Heavy- and light-chain replacements in an antibody against a hemerythrin-like domain-containing protein

The target is a hemerythrin-like domain-containing protein from Pseudomonadota: MAYFTWSEELRVGNSFIDSDHQKLISLVNRLHDAMAQGHGKDILGKIFDELIRYTREHFTREEEHMQKIRYADFAAHKQEHDKLIKDVVDLQSKFNAGNGMLSVQVSGFLRNWLVNHIMKTDTKLASALQAA

The starting antibody, heavy chain then light chain, each numbered sequentially from 1: VH: DVQLQESGPSLVKPSQTLSLTCSVTGDSISRRLWSWIRKFPGNRLEYMGYVNKFGLTNYNPSLKSRISITRDTSKNQYYLDLNSVTTEDTATYYCANGPAKYWGQGTLVTVSA VL: DIVLTQSPATLSVTPGNSVSLSCRASQSVENVLHWYQQKSHESPRLLIKYAKESISGIPSRFSGSGSGTDFTLSINSVETEDFGMYFCQQGFGDPFTFGGGTKLEIK

Folding the sequences together gives this model.
């Protein structure tokens, strides 16, 4: 059983959003599994860096589509994106400096954030994109 | 215990609309993703599209100008409409959840003059 | 479309032996790959979801492995009830697609 199980209930019906979310979940699972297997800081750091990079790319794709359709809730949605990016970059900095030994907290935080963001915020975007 | 059953015509003439109903028991259709899948002669399967728990749809691009999937949560049913059918639409049509643990029995729909 | 190529097209096996069925994707589908069995005159039956996840009510002799582009369904100690068609399906890229199938038959 994967740590973060994809469920079709998380599928919002937009092709790139759903594909990106499934890939993000896969990256969260890779990070969690590497921690559970006792991999060292170098391996964990590489996986975490890839997760952050892909998250930025995903948020950029969503935000570009929001701008294209002049999405009414763009500012609020982007604020959620910016908050997560700040939080994960702060965690990355602590981890790289040897102050962040909170691997379980990171995978749990990301899982909870993604589920909440998808269910509450991305569903509204998917609905707006389908109507455009 | 979830059960799905397709209903609708077994014979449709070319250029008409194929309309099928999937009746679901044992779960609320508002809680899951529900799909239409068809199997052509020769054992080729095609995923036609779905309606998710939010009522949002996604259609196979090869069908998007002809396909509509809708639902009625009060009847616990969802529907397939496929417009402008040709003989190439002859297939066994299945309703299913996603990922498809539960399938209907399938209904053969033949398109011929 | 993401093409799923299943091999072999036909696999003959003596009951009691173990087999492996291959599904290769034309591009990565991450772990969003499902396996189905379909016997004559029956609806498909989900065996494995998300490449490796077991399904309640499916015998433990069925297992899945792989990720990305290369996936395997393994059947340990094939039973006579296992003969039929096997399909893989990806749910990562739109449209979702199925493989062409592998027929498992008695040797």
């Amino acid at each position: 059983m994967a740590y973060f199980t994809w469920s079709e209930e998380l599928r919002v019906g937009n092709s790139f959003i759903d594909s990106d979310h499934q890939k993000l979940i896969s990256l969260v699972n890779r990070l969690h599994d590497a921690m559970a297997q006792g991999h060292g800081k170098d391996i964990l750091g590489k996986i975490f860096d890839e997760l952050i990079r892909y998250t930025r790319e995903h948020f950029t794709r969503e935000e570009e589509h929001m701008q294209k359709i002049r999405y009414a809730d763009f500012a609020a949605h982007k604020q959620e994106h910016d908050k997560l990016i700040k939080d994960v970059v702060d965690l990355q900095s602590k981890f790289n400096a040897g102050n962040g030994m909170l691997s379980v907290q990171v995978s749990g935080f990301l899982r909870n954030w993604l589920v909440n963001h998808i269910m509450k915020t991305d569903t509204k975007l998917a609905s707006a994109l389908q109507a455009a | 215990d979830v059960q799905l059953q397709e209903s609708g015509p077994s014979l449709v003439k070319p250029s008409q609309t194929l309309s099928l109903t999937c009746s679901v028991t044992g779960d609320s259709i508002s809680r899951r993703l529900w799909s239409w899948i068809r199997k052509f002669p020769g054992n080729r399967l095609e995923y036609m599209g779905y309606v998710n728990k939010f009522g949002l749809t996604n259609y196979n691009p090869s069908l998007k100008s002809r396909i509509s999937i809708t639902r009625d949560t009060s009847k616990n049913q969802y529907y397939l409409d496929l417009n402008s059918v040709t003989t190439e639409d002859t297939a066994t049509y299945y309703c299913a959840n996603g990922p498809a643990k539960y399938w209907g029995q399938g209904t053969l729909v033949t398109v011929s003059a | 479309d993401i093409v799923l190529t299943q091999s072999p097209a036909t696999l003959s096996v003596t009951p009691g032996n173990s087999v492996s069925l291959s599904c290769r994707a034309s591009q990565s589908v991450e772990n969003v790959l499902h396996w189905y069995q379909q016997k004559s005159h029956e609806s498909p039956r989900l065996l494995i979801k998300y490449a490796k996840e077991s399904i309640s009510g499916i015998p433990s002799r069925f297992s899945g492995s792989g990720s990305g582009t290369d996936f395997t369904l393994s059947i340990n100690s094939v039973e006579t009830e296992d003969f039929g068609m096997y399909f893989c399906q990806q749910g990562f890229g739109d449209p979702f697609t199925f493989g062409g199938g592998t027929k498992l038959e008695i040797k």

Every structure and every verdict on binding below comes from computed scoring of a modelled interface, not from a measurement.

1. Does heavy-chain G98D give this antibody better affinity for the target than the parent sequence, here the starting antibody, has? G98 sits in CDR-H3, where it makes only marginal contact with the target's E8. The replacement puts an acidic side chain at that spot.
Prediction: No, much poorer affinity. The model no longer places the antibody on the target with any confidence, so there are no new contacts to read. A likely reason is charge: an added aspartate near the target's glutamate would tend to be repelled. The parent sequence is unchanged.

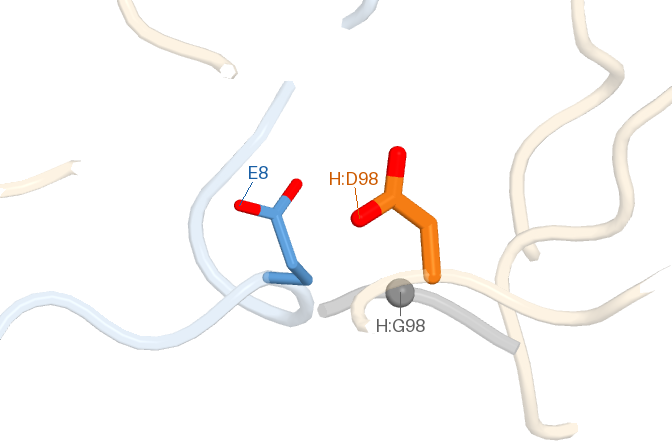
Heavy-chain G98D beside the target's E8, with the old side chain in gray, the new one in orange and the target in blue. These views use one predicted model apiece and draw its polar contacts as dashes; the text goes by what most predictions agree on, which may be fewer bonds.

2. Is a design with heavy-chain L33F/P99W and light-chain E53D likely to gain or lose affinity for the target? In the parent sequence, heavy-chain L33 (CDR-H1) packs against the target's E8 and R11, and heavy-chain P99 (CDR-H3) also packs against E8. Light-chain E53 (CDR-L2) only grazes the target's M1 and T5.
Prediction: Likely to lose affinity, by a large margin. No reliable placement of this design survives, so the fate of each contact is unknown. Two large aromatic rings arriving around E8 may simply be too bulky, but the three replacements come together and none can be blamed alone. The parent sequence stays as it was.

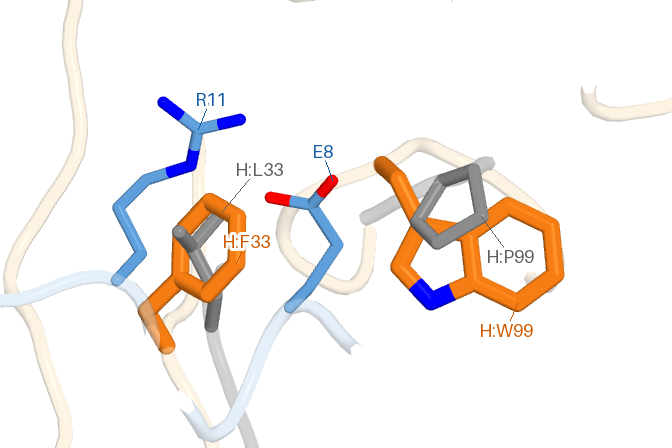
Heavy-chain L33F and P99W near the target's E8 and R11.

3. Does heavy-chain L56F impair binding to the target? L56 lies in CDR-H2 and packs against the target's A126, S127 and Q130. The replacement exchanges one hydrophobic side chain for a larger, aromatic one.
Prediction: Yes, binding is badly impaired. The modelled complex loses its definition, and no contact of F56 can be trusted. This is a single replacement, so the loss belongs to it; the likely cause is the extra bulk of phenylalanine. The design is not carried forward.

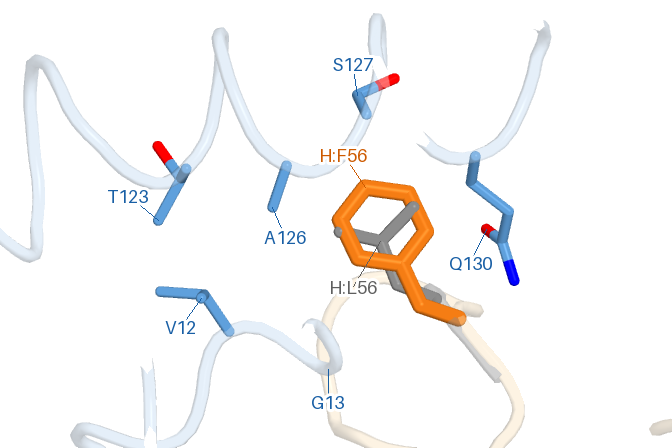
Heavy-chain L56F with the target's V12, G13, T123, A126, S127 and Q130.

4. What change in predicted affinity results from heavy-chain R31Y with light-chain F92I/D94I? Heavy-chain R31 (CDR-H1) barely reaches the target's E9. In CDR-L3, light-chain F92 packs against the target's S19 and Q22 and forms a backbone hydrogen bond to S19, while light-chain D94 packs against S15 and hydrogen-bonds to it.
Prediction: Predicted affinity falls steeply. The model finds no dependable way to dock this design. One plausible factor is that isoleucine at position 94 cannot replace aspartate's side-chain hydrogen bond to S15, though the three replacements are not separated. The parent sequence remains in place.

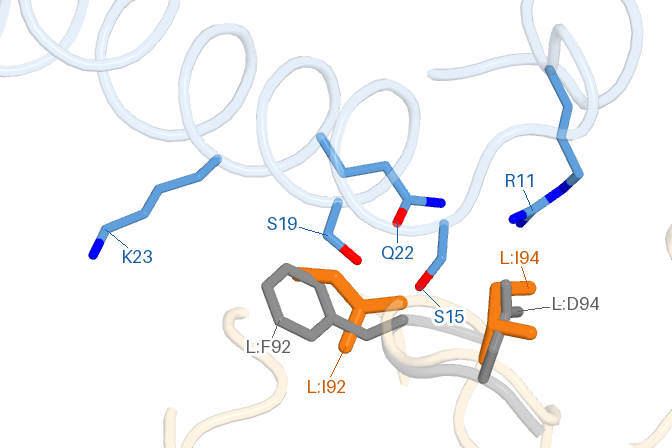
Light-chain F92I and D94I, laid onto the earlier design's pose, near the target's R11, S15, S19, Q22 and K23.

5. Does heavy-chain L33I with light-chain F92Y give better affinity than the parent sequence has? Both changes are modest. Heavy-chain L33 packs against the target's E8 and R11, and isoleucine is a leucine isomer. Light-chain F92 rests on S19 and Q22, and tyrosine keeps its ring while adding a hydroxyl.
Prediction: No, far poorer affinity. Again the antibody has no settled position on the target. Without trustworthy contacts the size of the drop goes unexplained, and it cannot be assigned to either replacement. The parent sequence holds.

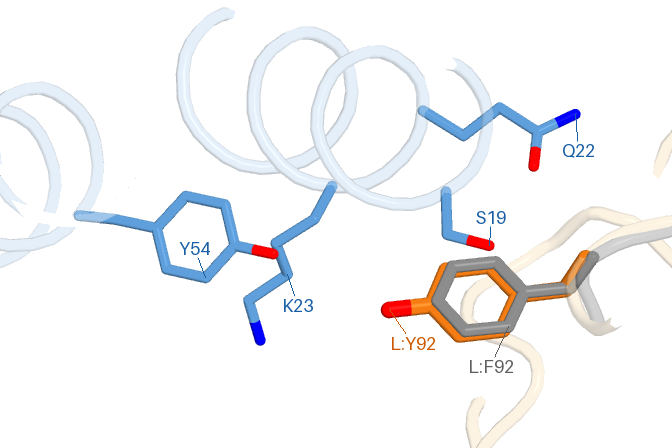
Light-chain F92Y near the target's S19, Q22, K23 and Y54.

6. Is a design with heavy-chain Y50N and light-chain Y50A likely to gain or lose affinity? These are two different tyrosines that share a number. The heavy-chain one (CDR-H2) packs against the target's R11 and G13. The light-chain one (CDR-L2) packs against W6 and hydrogen-bonds to E8.
Prediction: Likely to lose a great deal of affinity. The model cannot settle on an arrangement for the pair. Both replacements remove an aromatic ring that covers part of the target, which probably matters, but which tyrosine counts for more is left open. The parent sequence carries on unchanged.

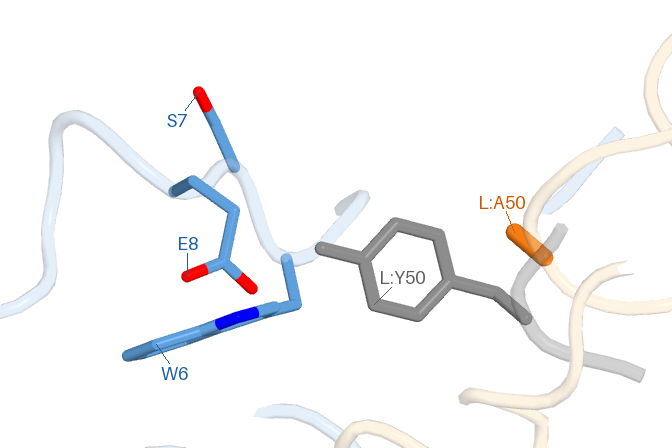
Light-chain Y50A near the target's W6, S7 and E8.

7. Does heavy-chain L56N impair binding to the target? The position is again the CDR-H2 leucine that packs against the target's A126, S127 and Q130. This time the new side chain is polar and no larger than the old one.
Prediction: No, it improves binding. N56 is modelled with side-chain hydrogen bonds to S127 and to the backbone of V12, and it still packs against S127. A small polar side chain probably suits this partly polar surface better than a hydrophobic one. This design becomes the parent sequence.

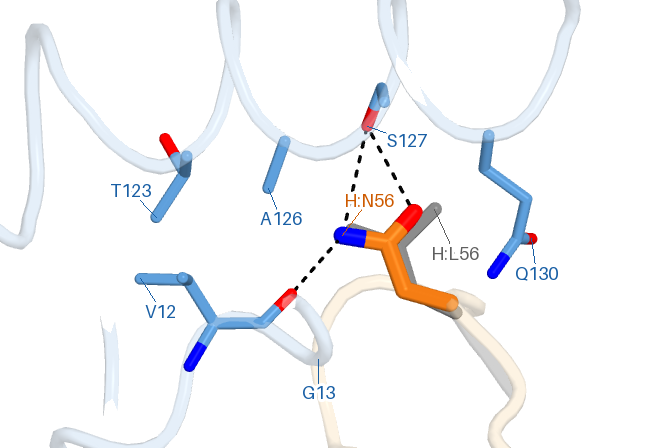
Heavy-chain L56N with the target's V12, G13, T123, A126, S127 and Q130.

8. What change in predicted affinity results from heavy-chain F54L/T57I? Both positions are in CDR-H2, on either side of the new N56. F54 packs against the target's M119 and T123. T57 hydrogen-bonds to Q130 through both its backbone and its side chain.
Prediction: Predicted affinity rises. L54 now packs against V12 and T123, and I57 keeps only the backbone hydrogen bond to Q130. N56 shifts too, giving up S127 and packing against Q130. The contacts do not clearly explain the gain, and the two replacements are not tested apart. This design is the new parent sequence.

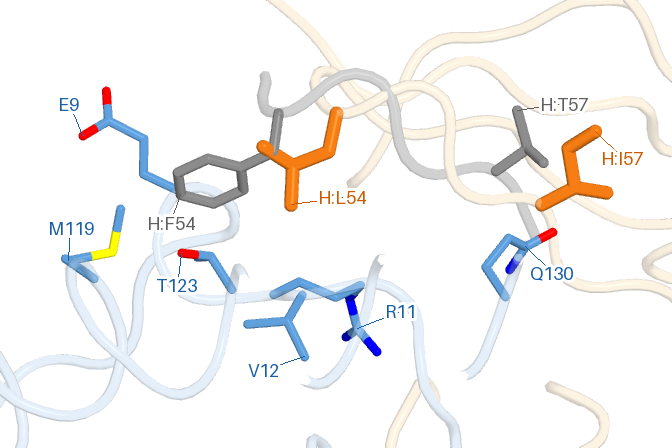
Heavy-chain F54L and T57I near the target's E9, R11, V12, M119, T123 and Q130.

9. Does light-chain G91S/F96K give better affinity than the parent sequence has? Both are in CDR-L3. G91 makes a backbone hydrogen bond to the target's R11, and F96 packs against that same arginine.
Prediction: No, poorer affinity. S91 keeps the backbone bond to R11 and adds one to Q22. K96 forms a salt bridge with E8 but sits close to R11, which is also positive. Elsewhere, heavy-chain L54 loses V12, heavy-chain P99 loses E8, and light-chain Y50 trades its bond to E8 for one to the backbone of W6. The lost packing may outweigh the new polar contacts. The parent sequence is kept.

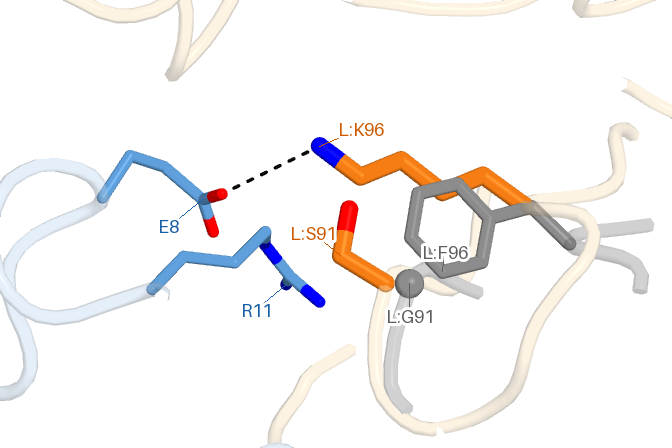
Light-chain G91S and F96K near the target's E8 and R11.

10. Is a design with light-chain G93D/F96K likely to gain or lose affinity? F96 still packs against the target's R11 in the parent sequence, while G93, also in CDR-L3, has little contact beyond a light touch on S19.
Prediction: Likely to lose affinity. Yet D93 gains a hydrogen bond to S19, K96 again pairs with E8 while crowding R11, and light-chain F92 picks up contacts with Q22 and K23. Light-chain Y50 again swaps E8 for the backbone of W6. The contacts do not account for the drop. The parent sequence stands.

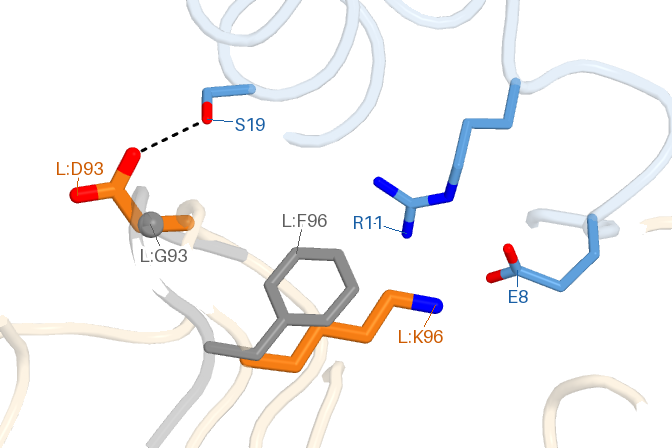
Light-chain F96K and G93D near the target's E8, R11 and S19.

11. Does heavy-chain L54N/P99D with light-chain F96K impair binding? In the parent sequence, heavy-chain L54 packs against the target's V12 and T123, heavy-chain P99 against E8, and light-chain F96 against R11.
Prediction: No, it improves binding. N54 keeps T123 only, D99 hardly meets E8, and K96 makes its salt bridge with E8, still near R11. Heavy-chain N56 regains S127, and light-chain G91 adds a backbone bond to Q22, though light-chain Y50 loses its bond to E8. K96 may help balance the charge of D99 and E8, but no variant isolates the three replacements. This design becomes the parent sequence.

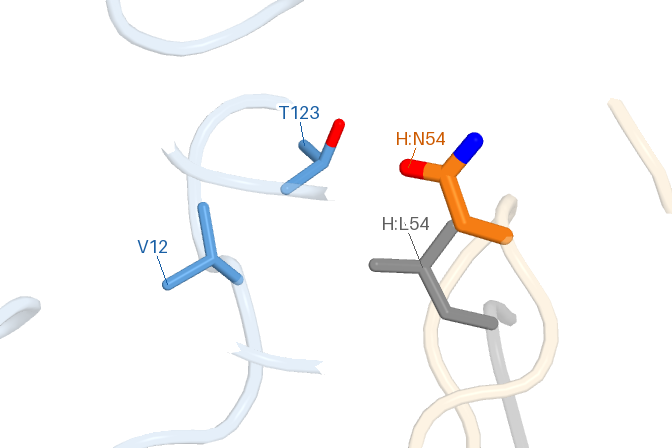
Heavy-chain L54N near the target's V12 and T123.

12. What change in predicted affinity results from light-chain V32S? V32 lies in CDR-L1 and packs against the target's Q22, a hydrophobic side chain against a polar one.
Prediction: Predicted affinity rises. S32 hydrogen-bonds to Q22, and the backbone of light-chain F92 gains a bond to the same residue. Matching a polar side chain to a polar partner is the likely reason, and as a single replacement it owns the gain. The parent sequence now includes S32.

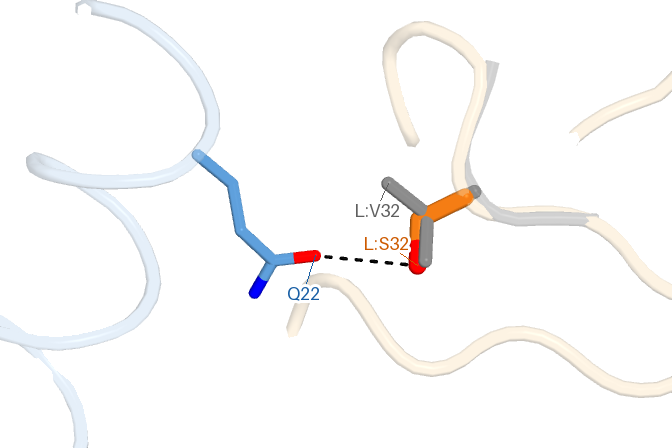
Light-chain V32S beside the target's Q22.

13. Does light-chain Y50E/E53Y/D94K give better affinity than the parent sequence has? Y50 packs against the target's T5 and W6 and hydrogen-bonds to the backbone of W6. E53 packs against M1. D94 packs against S15 and hydrogen-bonds to it, although it lies near the like-charged D18.
Prediction: No, far poorer affinity. The antibody shifts on the target. E50 scarcely meets W6, and Y53 and K94 have no steady partner. Light-chain E30 also loses its salt bridge with K23 and its hydrogen bond to S26. Losing the aromatic ring at position 50 probably contributes, but the share of each replacement is unknown. The parent sequence is retained.

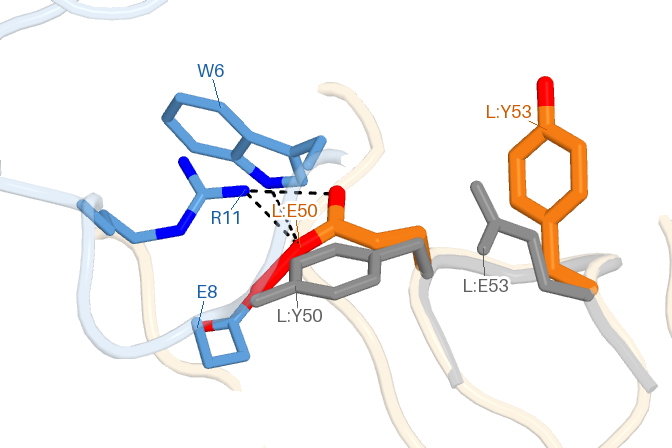
Light-chain Y50E and E53Y, with the old antibody laid onto the new pose, near the target's W6, E8 and R11.

14. Is the heavy-chain L33G design likely to gain or lose affinity? L33, in CDR-H1, packs against the target's R11 in the parent sequence. Glycine leaves no side chain there.
Prediction: Likely to lose affinity. G33 has no steady contact with the target, and new packing of heavy-chain D99 against E8 does not make up for it. The missing hydrophobic side chain is the probable cause. The parent sequence stays.

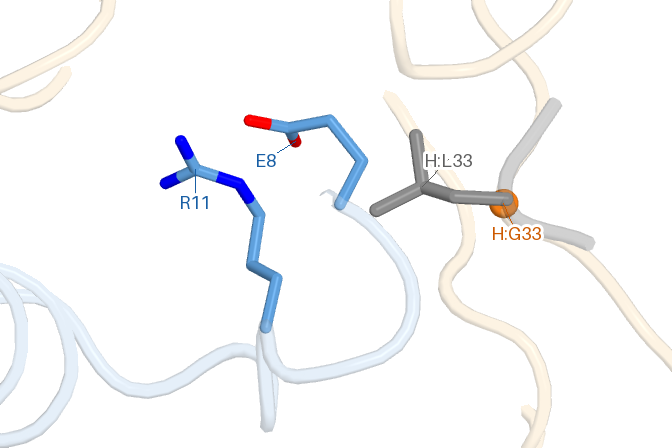
Heavy-chain L33G near the target's E8 and R11.

The best design overall is therefore the one that gained light-chain S32, predicted to bind far better than the starting antibody: VH: DVQLQESGPSLVKPSQTLSLTCSVTGDSISRRLWSWIRKFPGNRLEYMGYVNKNGNINYNPSLKSRISITRDTSKNQYYLDLNSVTTEDTATYYCANGDAKYWGQGTLVTVSA VL: DIVLTQSPATLSVTPGNSVSLSCRASQSVENSLHWYQQKSHESPRLLIKYAKESISGIPSRFSGSGSGTDFTLSINSVETEDFGMYFCQQGFGDPKTFGGGTKLEIK

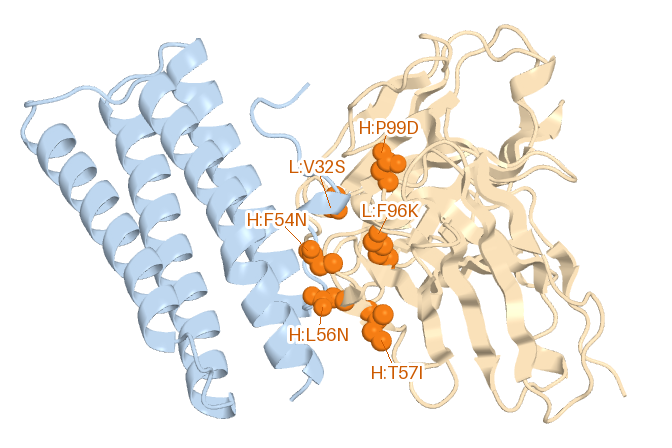
The whole final complex, with the target in pale blue, the antibody in pale orange and the side chains that differ from the start as orange spheres.

What does this target want from a binder? The predictions favor a polar CDR-H2 tip, leucine in CDR-H1 and a largely preserved light-chain surface. At heavy-chain position 56, asparagine suits the area around V12, S127 and Q130, whereas phenylalanine is strongly disfavored. At heavy-chain position 33, leucine is the safe choice: glycine alone costs affinity, and phenylalanine and isoleucine appear only in failing combinations. At light-chain position 32, a small polar side chain suits Q22.

Other lessons are less certain. Both tyrosines at position 50 look worth keeping for their aromatic packing, as do light-chain F92 against S19 and Q22 and D94 against S15, but their replacements were always tested in company. Light-chain K96 can pair with E8, yet it appears in two losing designs and one winning one, so its value seems to depend on its surroundings. Heavy-chain N54, I57 and D99 also arrive in winning groups without separate proof. What to avoid most clearly is extra bulk at heavy-chain position 56 and an acid at heavy-chain position 98, near E8.